Student: The target is a cupin type-2 domain-containing protein from Sphingomonas.

Target sequence: MKTVNDPTATAAPAPRFRKISGGAYVHRVQAMHQGEGAIDIHRFAFFAERQTPYFVMFDMPPGTSEGVHVHGVEDPSEGWLDEYYHIVEGAGIMRIDGEFVAVAKGDVIYTPAGVSHGIENAAEHGNLKVMLTVLAVLPT

Starting minibinder: DNEADTKFFLDFARRKKKKAEEVIENAIKIGGDNAPEIIKKAKEKIVQVEEDIAQVKKQAAEAAQ

Co-folded model of the target and the binder:
Amino acid sequence: MKTVNDPTATAAPAPRFRKISGGAYVHRVQAMHQGEGAIDIHRFAFFAERQTPYFVMFDMPPGTSEGVHVHGVEDPSEGWLDEYYHIVEGAGIMRIDGEFVAVAKGDVIYTPAGVSHGIENAAEHGNLKVMLTVLAVLPT
Amino acid sequence: DNEADTKFFLDFARRKKKKAEEVIENAIKIGGDNAPEIIKKAKEKIVQVEEDIAQVKKQAAEAAQ
């Protein structure tokens, strides 16, 4: 596959699709949103920094968590975000506006802007893998 | 569905509590300059787990109404 950033390709059309390979850019975050332990994060962003949609894969060992938070409160530059948690592998627990919600492979959980939420790998064994879809709430 | 979810929550909470109790026991046994802080943090975790258990039981009771 030819790179789109070849400086000698002045006449080539822009590519009609883009791919970010899984696992290419993983980094470890300790205590994400004041959660427990370290989780591996891979952000899939095809546009400018902070421009949505973007996607985030969490790879969470047992007992690790993303702490409960509300987007835009801790970092106003983040803005208001709608999020979808797609459970790709494993099982866990979300805390959503104070309510405990069990989640498992195949589930999709919608947390609209303003809703507090966090997720924990509650399984005894195996990682919890979650793909987040992130969308900015746009005024109309 | 609610009964299975509640069991899943409570099993996890019990494992967290048991692990925190083991941390306390080991810190007392080993000792060292950091033991008081380790014990304090583990006790705080136990308090949080007990609060989570109470909330899950409250949710289960409300769902049964």

Tutor: All structures and binding effects here are predicted by computation rather than measured.

Student: What does p.Ala13Phe do in the first step?

Tutor: It brings a predicted gain and becomes the incumbent. Ala13, on the binder's first helix, makes no lasting contact, whereas phenylalanine reaches target Phe100, probably burying more nonpolar surface. Binder Phe8 also picks up target Ala102.

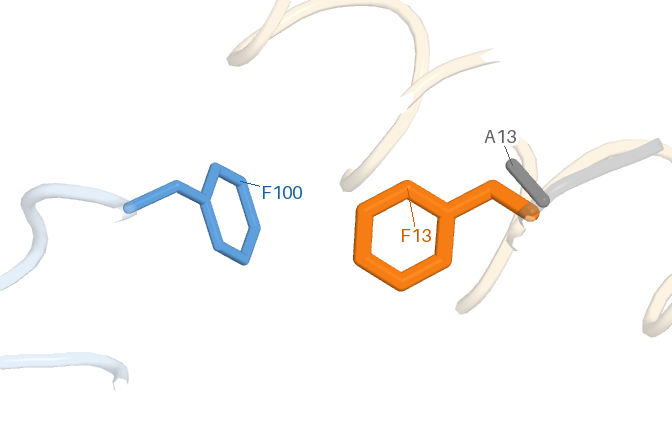
Close-up of p.Ala13Phe by target Phe100, with the old side chain gray, the new one orange and target residues blue. Dashes in these pictures mark polar contacts in a single prediction; only those that persist from model to model count as bonds in the text.

Student: Next is p.Phe12Met + p.Asp52Ser + p.Gln59Arg.

Tutor: A large predicted loss, so the incumbent stays. Binder Phe12 rests against target Ile93, Glu120 and Ala122. On the second helix, Asp52 forms a salt bridge with target Arg95, and Gln59 hydrogen-bonds to target Phe100's backbone. The variant cannot be placed reliably, so its contacts and the cause are uncertain.

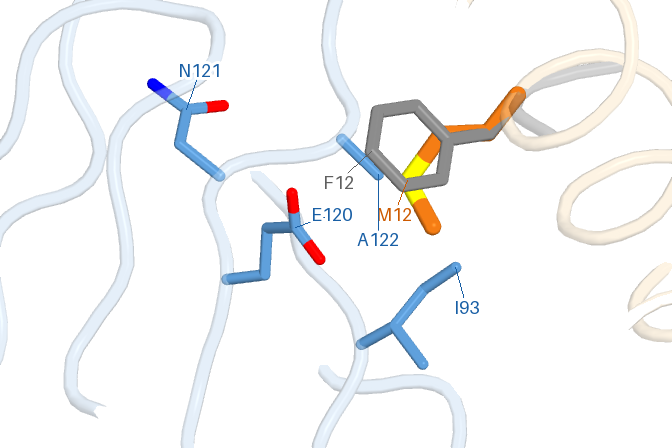
p.Phe12Met, overlaid on the earlier pose, near target Ile93, Glu120 and Ala122.

Student: And p.Asn2Gln + p.Phe12His + p.Ala42Asn?

Tutor: This predicted gain carries all three forward. Histidine keeps phenylalanine's contacts and adds a hydrogen bond to target Glu120. A polar ring plausibly suits this border between nonpolar and acidic surface. Binder positions 2 and 42 make no lasting target contact, though their contribution cannot be separated out.

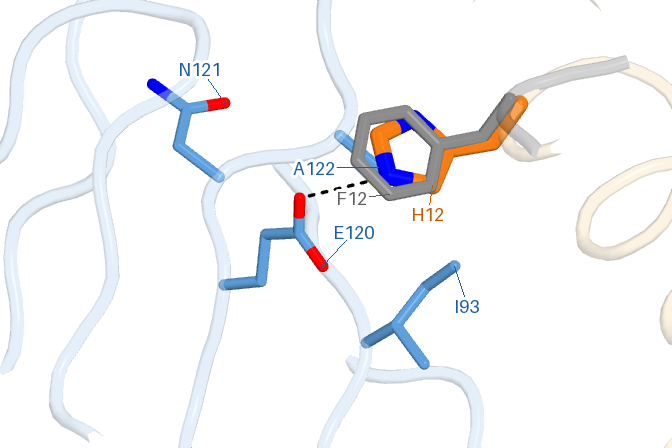
p.Phe12His beside target Ile93, Glu120 and Ala122.

Student: What about p.Arg14Tyr?

Tutor: The prediction is essentially unchanged, and the incumbent keeps Arg14. Neither side chain engages the target from this first-helix position, and small contact shifts elsewhere have no evident net effect.

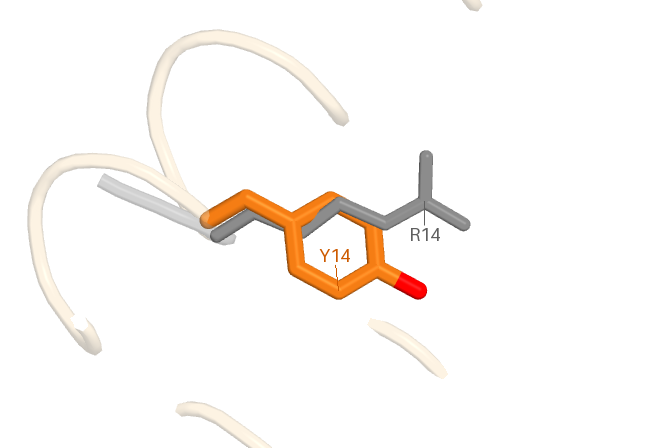
p.Arg14Tyr, with no target residue near enough to draw.

Student: How does p.Lys45Glu + p.Gln55Phe + p.Gln59Asp fare?

Tutor: The predicted loss is large, and the set is dropped. On the second helix, position 45 loses its salt bridge to target Glu36, although binder Lys41 takes one up. Phe55 still touches target Phe100 but lacks glutamine's hydrogen bond to target Gly98's backbone. Asp59 gives up the Phe100 backbone bond and puts negative charge near target Glu99. Any of these could contribute.

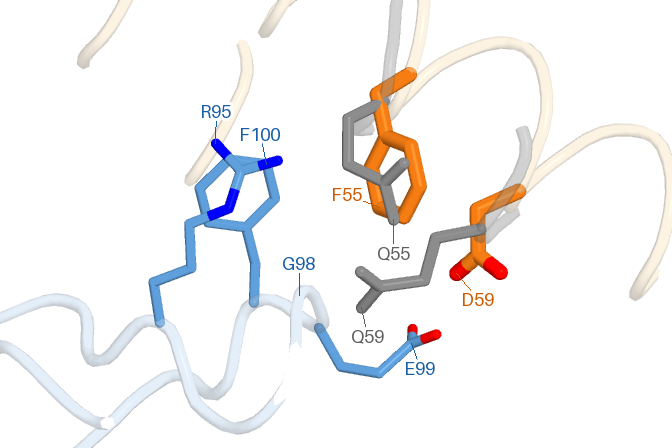
p.Gln55Phe + p.Gln59Asp near target Gly98, Glu99 and Phe100.

Student: What happens with p.Arg15Pro?

Tutor: A predicted loss, so Arg15 remains. It hydrogen-bonds to target Ala122's backbone and forms a salt bridge with target Glu124, both in loops. Proline does neither and may also distort the first helix.

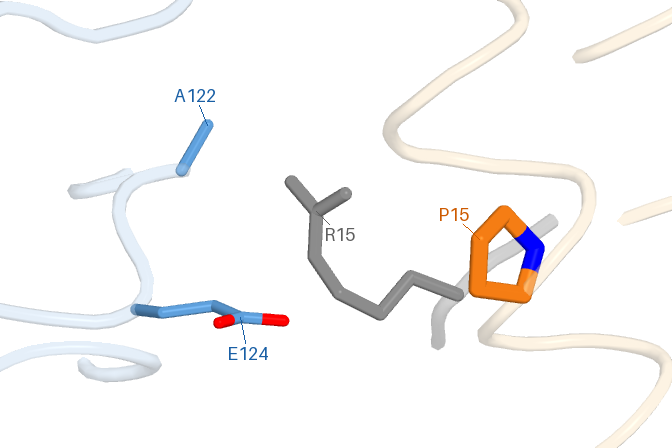
p.Arg15Pro by target Ala122 and Glu124.

Student: And p.Phe9Asn + p.Phe13Thr + p.Lys45Met?

Tutor: That is set aside as a large predicted loss, with no dependable binding arrangement. In the incumbent, Phe9 covers target Ile93, Phe100, Val101 and Ala102, Phe13 meets Phe100, and Lys45 pairs with target Glu36. Small polar side chains probably cover these nonpolar strand residues poorly, and methionine cannot form the salt bridge.

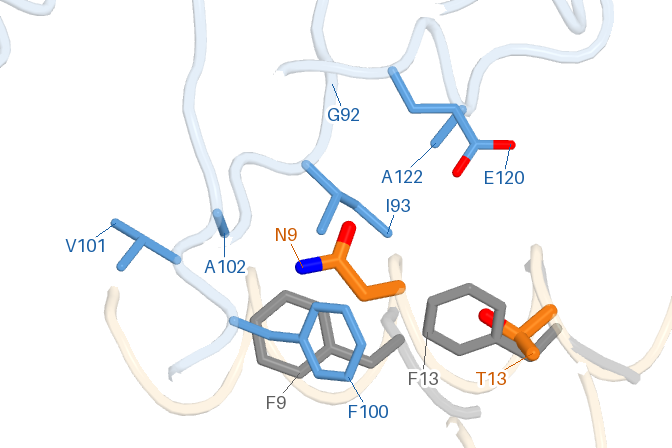
p.Phe9Asn + p.Phe13Thr, overlaid on the earlier pose, near target Ile93, Phe100, Val101 and Ala102.

Student: What does p.His12Asp give?

Tutor: It gives a predicted loss, and His12 stays. Aspartate still touches target Ile93 and Ala122, but replaces the hydrogen bond to target Glu120 with a likely repulsion between acids.

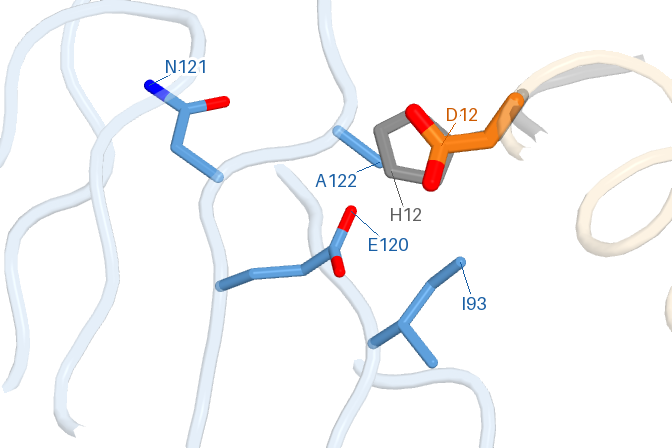
p.His12Asp near target Ile93, Glu120 and Ala122.

Student: Next comes p.Phe9Met + p.Glu22Gln.

Tutor: With a predicted gain, this becomes the incumbent. Met9 touches the same target residues as Phe9, while binder Phe8 adds target Ala91 and binder Phe13 adds target Ile93. Flexible methionine may let the neighboring rings settle, although binder Gln55 loses its bond to target Gly98. Position 22 is off the interface, but this step cannot apportion the credit.

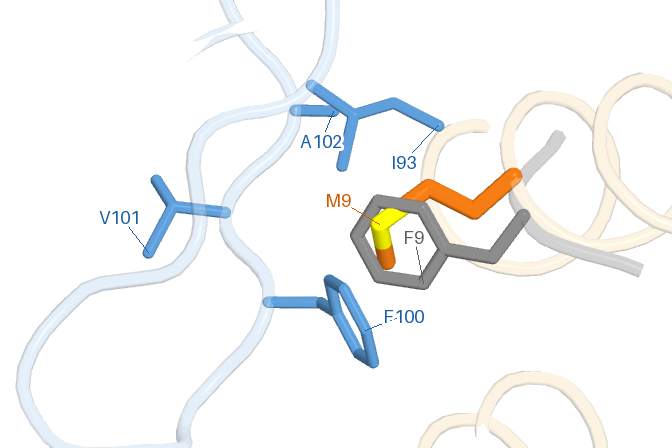
p.Phe9Met against target Ile93, Phe100, Val101 and Ala102.

Student: How about p.His12Phe + p.Phe13Leu + p.Lys29Arg?

Tutor: The incumbent holds, since this is a predicted loss. Phe12 cannot hydrogen-bond to target Glu120, and Leu13 no longer reaches target Ile93 or Phe100, suggesting that nonpolar character alone is insufficient there. Binder position 29 makes no lasting contact either way, and the bridge from binder Lys45 to target Glu36 disappears.

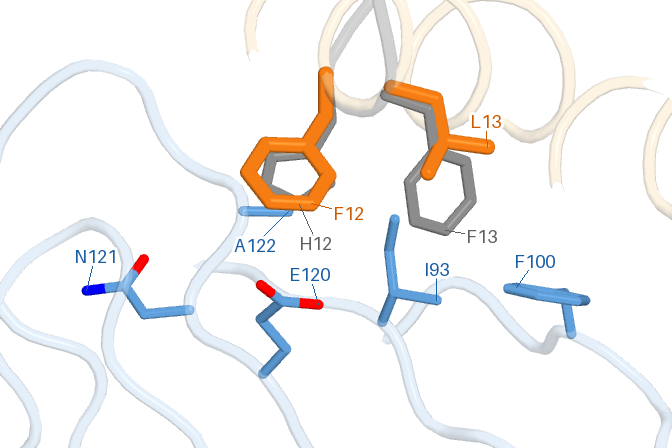
p.His12Phe + p.Phe13Leu near target Ile93, Phe100 and Glu120.

Student: And p.Asp5Glu + p.Phe13Glu?

Tutor: A large predicted loss rules the pair out. Binder position 5 touches target Ala102 with either acid. Glu13 gains a salt bridge to target Arg95, but abandons Ile93 and Phe100 and approaches the target's acidic Glu120. The bridge apparently cannot make up for that, and binder Phe8 and Lys45 lose contacts too.

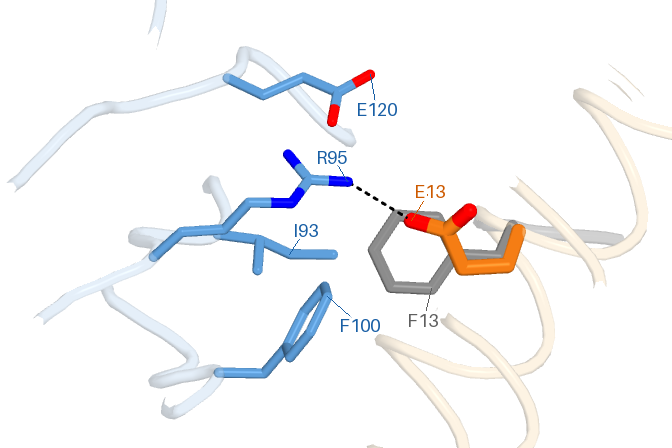
p.Phe13Glu among target Ile93, Arg95, Phe100 and Glu120.

Student: What about p.His12Arg?

Tutor: It registers as a predicted loss and is not kept. Arginine retains target Ile93 and Ala122 and forms a salt bridge with Glu120, but no longer nestles against that glutamate. Binder Lys45 also loses its bridge. Histidine's compact shape may matter more than an opposite charge.

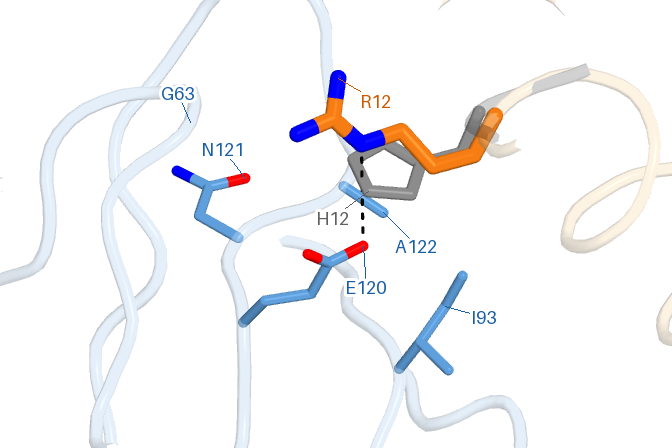
p.His12Arg beside target Ile93, Glu120 and Ala122.

Student: How does p.Asp5Ser + p.Arg15Gln + p.Gln59Glu compare?

Tutor: It is another predicted loss, leaving the incumbent in place. Ser5 only grazes target Ala102. Gln15 merely brushes target Glu124, losing arginine's salt bridge and backbone bond. Glu59 keeps glutamine's contacts but sets a like charge beside target Glu99. A new bond from binder His12 to target Ala122's backbone seems insufficient compensation.

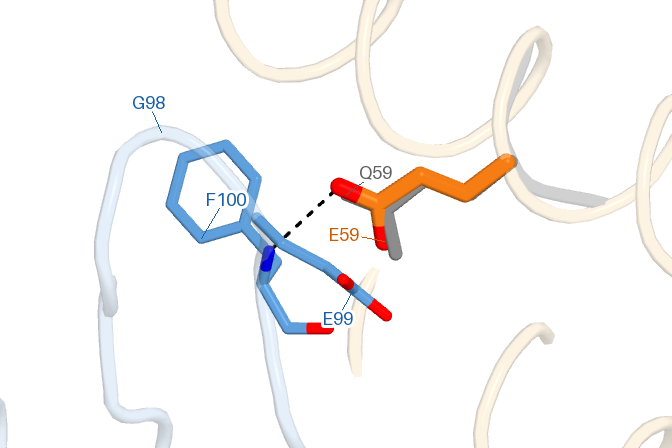
p.Gln59Glu by target Gly98, Glu99 and Phe100.

Student: And p.Met9Trp?

Tutor: The predicted loss is large, so Met9 stays. Tryptophan touches the same target residues, but binder Phe8 loses target Ile93 and Ala102, and binder Gln59 loses target Glu99. The bulkier ring probably crowds its neighbors out of place.

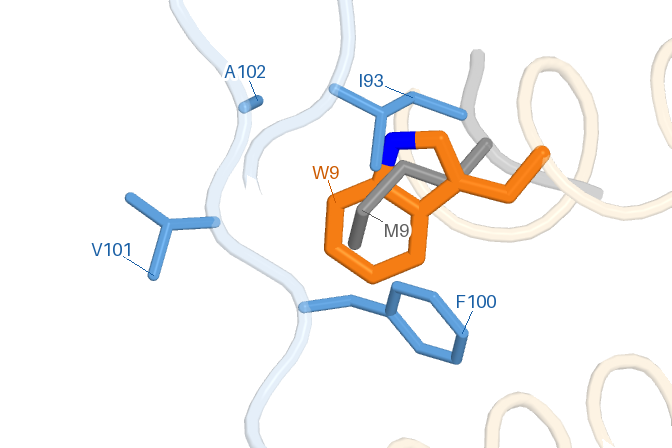
p.Met9Trp against target Ile93, Phe100, Val101 and Ala102.

Student: What follows from p.Phe8Lys + p.Arg15Asn + p.Asp52Ile?

Tutor: A large predicted loss, and none is retained. The variant has no trustworthy placement on the target. Lysine puts charge where Phe8 covers target Ala91, Ile93, Ala102 and Ala122, while the other substitutions remove the charges that pair with target Glu124 and Arg95. Their separate costs are unknown.

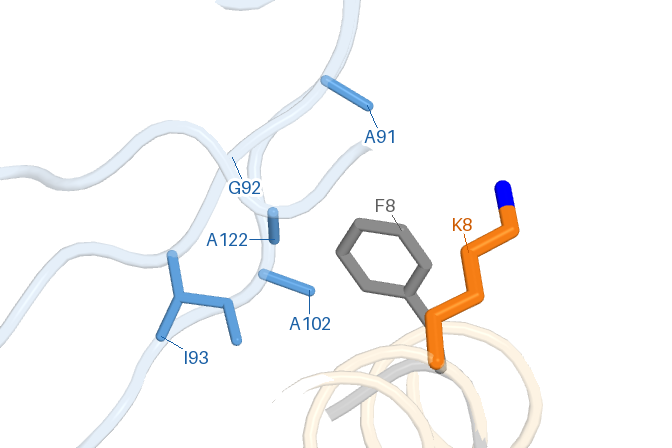
p.Phe8Lys, overlaid on the earlier pose, near target Ala91, Ile93, Ala102 and Ala122.

Student: What about p.Phe8Leu + p.His12Tyr?

Tutor: This yields a predicted loss, and the incumbent stands. Tyr12 preserves histidine's contacts, including the hydrogen bond to target Glu120. Leu8 keeps only target Ile93, and binder Met9 loses target Ala102. Reduced nonpolar coverage is the likelier cause, though tyrosine is not tested alone.

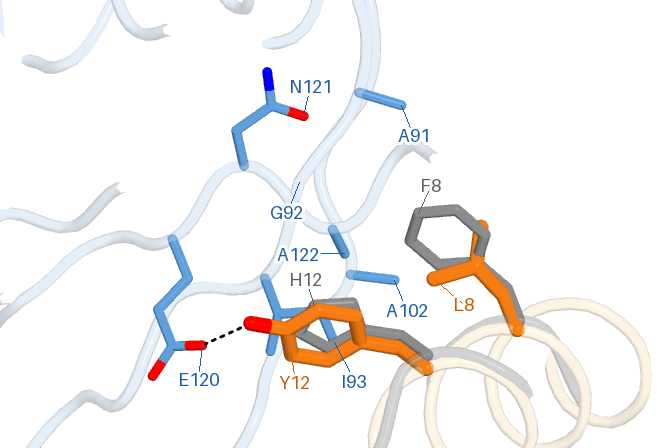
p.Phe8Leu + p.His12Tyr near target Ala91, Ile93, Ala102, Glu120 and Ala122.

Student: Which design is best overall?

Tutor: The one carrying p.Asn2Gln + p.Phe9Met + p.Phe12His + p.Ala13Phe + p.Glu22Gln + p.Ala42Asn. It shows a large predicted gain over the start, with a confidently modelled interface.

Final sequence: DQEADTKFMLDHFRRKKKKAEQVIENAIKIGGDNAPEIIKKNKEKIVQVEEDIAQVKKQAAEAAQ

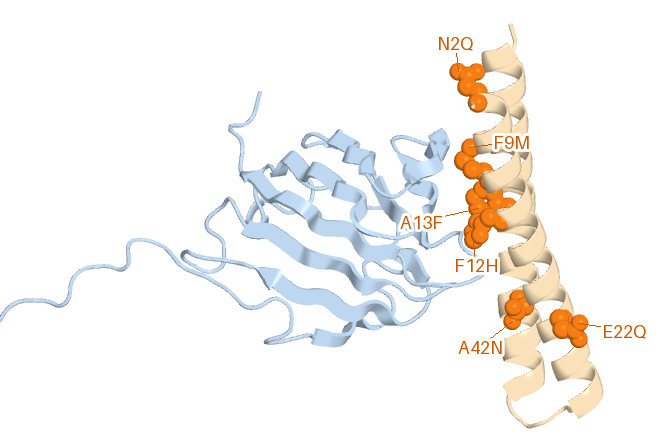
The final complex, with the target pale blue, the binder pale orange and side chains that differ from the start as orange spheres.

Student: What does this target want from a binder?

Tutor: The predictions favor close nonpolar cover of the target's strands around Ile93, Phe100 and Ala102, supplied by phenylalanines at binder positions 8 and 13 and methionine at 9. At 12 they favor histidine, which combines a snug ring with a hydrogen bond to target Glu120.

Around that patch, the favored design pairs binder Arg15, Lys16, Lys45 and Asp52 with target Glu124, Glu120, Glu36 and Arg95, respectively. Binder Gln55, Val56 and Gln59 flank target Phe100, with Gln59 bonding to its backbone. Of these, only Arg15 is tested alone.

The predictions disfavor tryptophan at binder position 9, aspartate or arginine at 12, and proline at 15. From combined substitutions, they also argue against smaller or polar replacements for the phenylalanines at 8 and 13, and against acids facing target Glu99 or Glu120.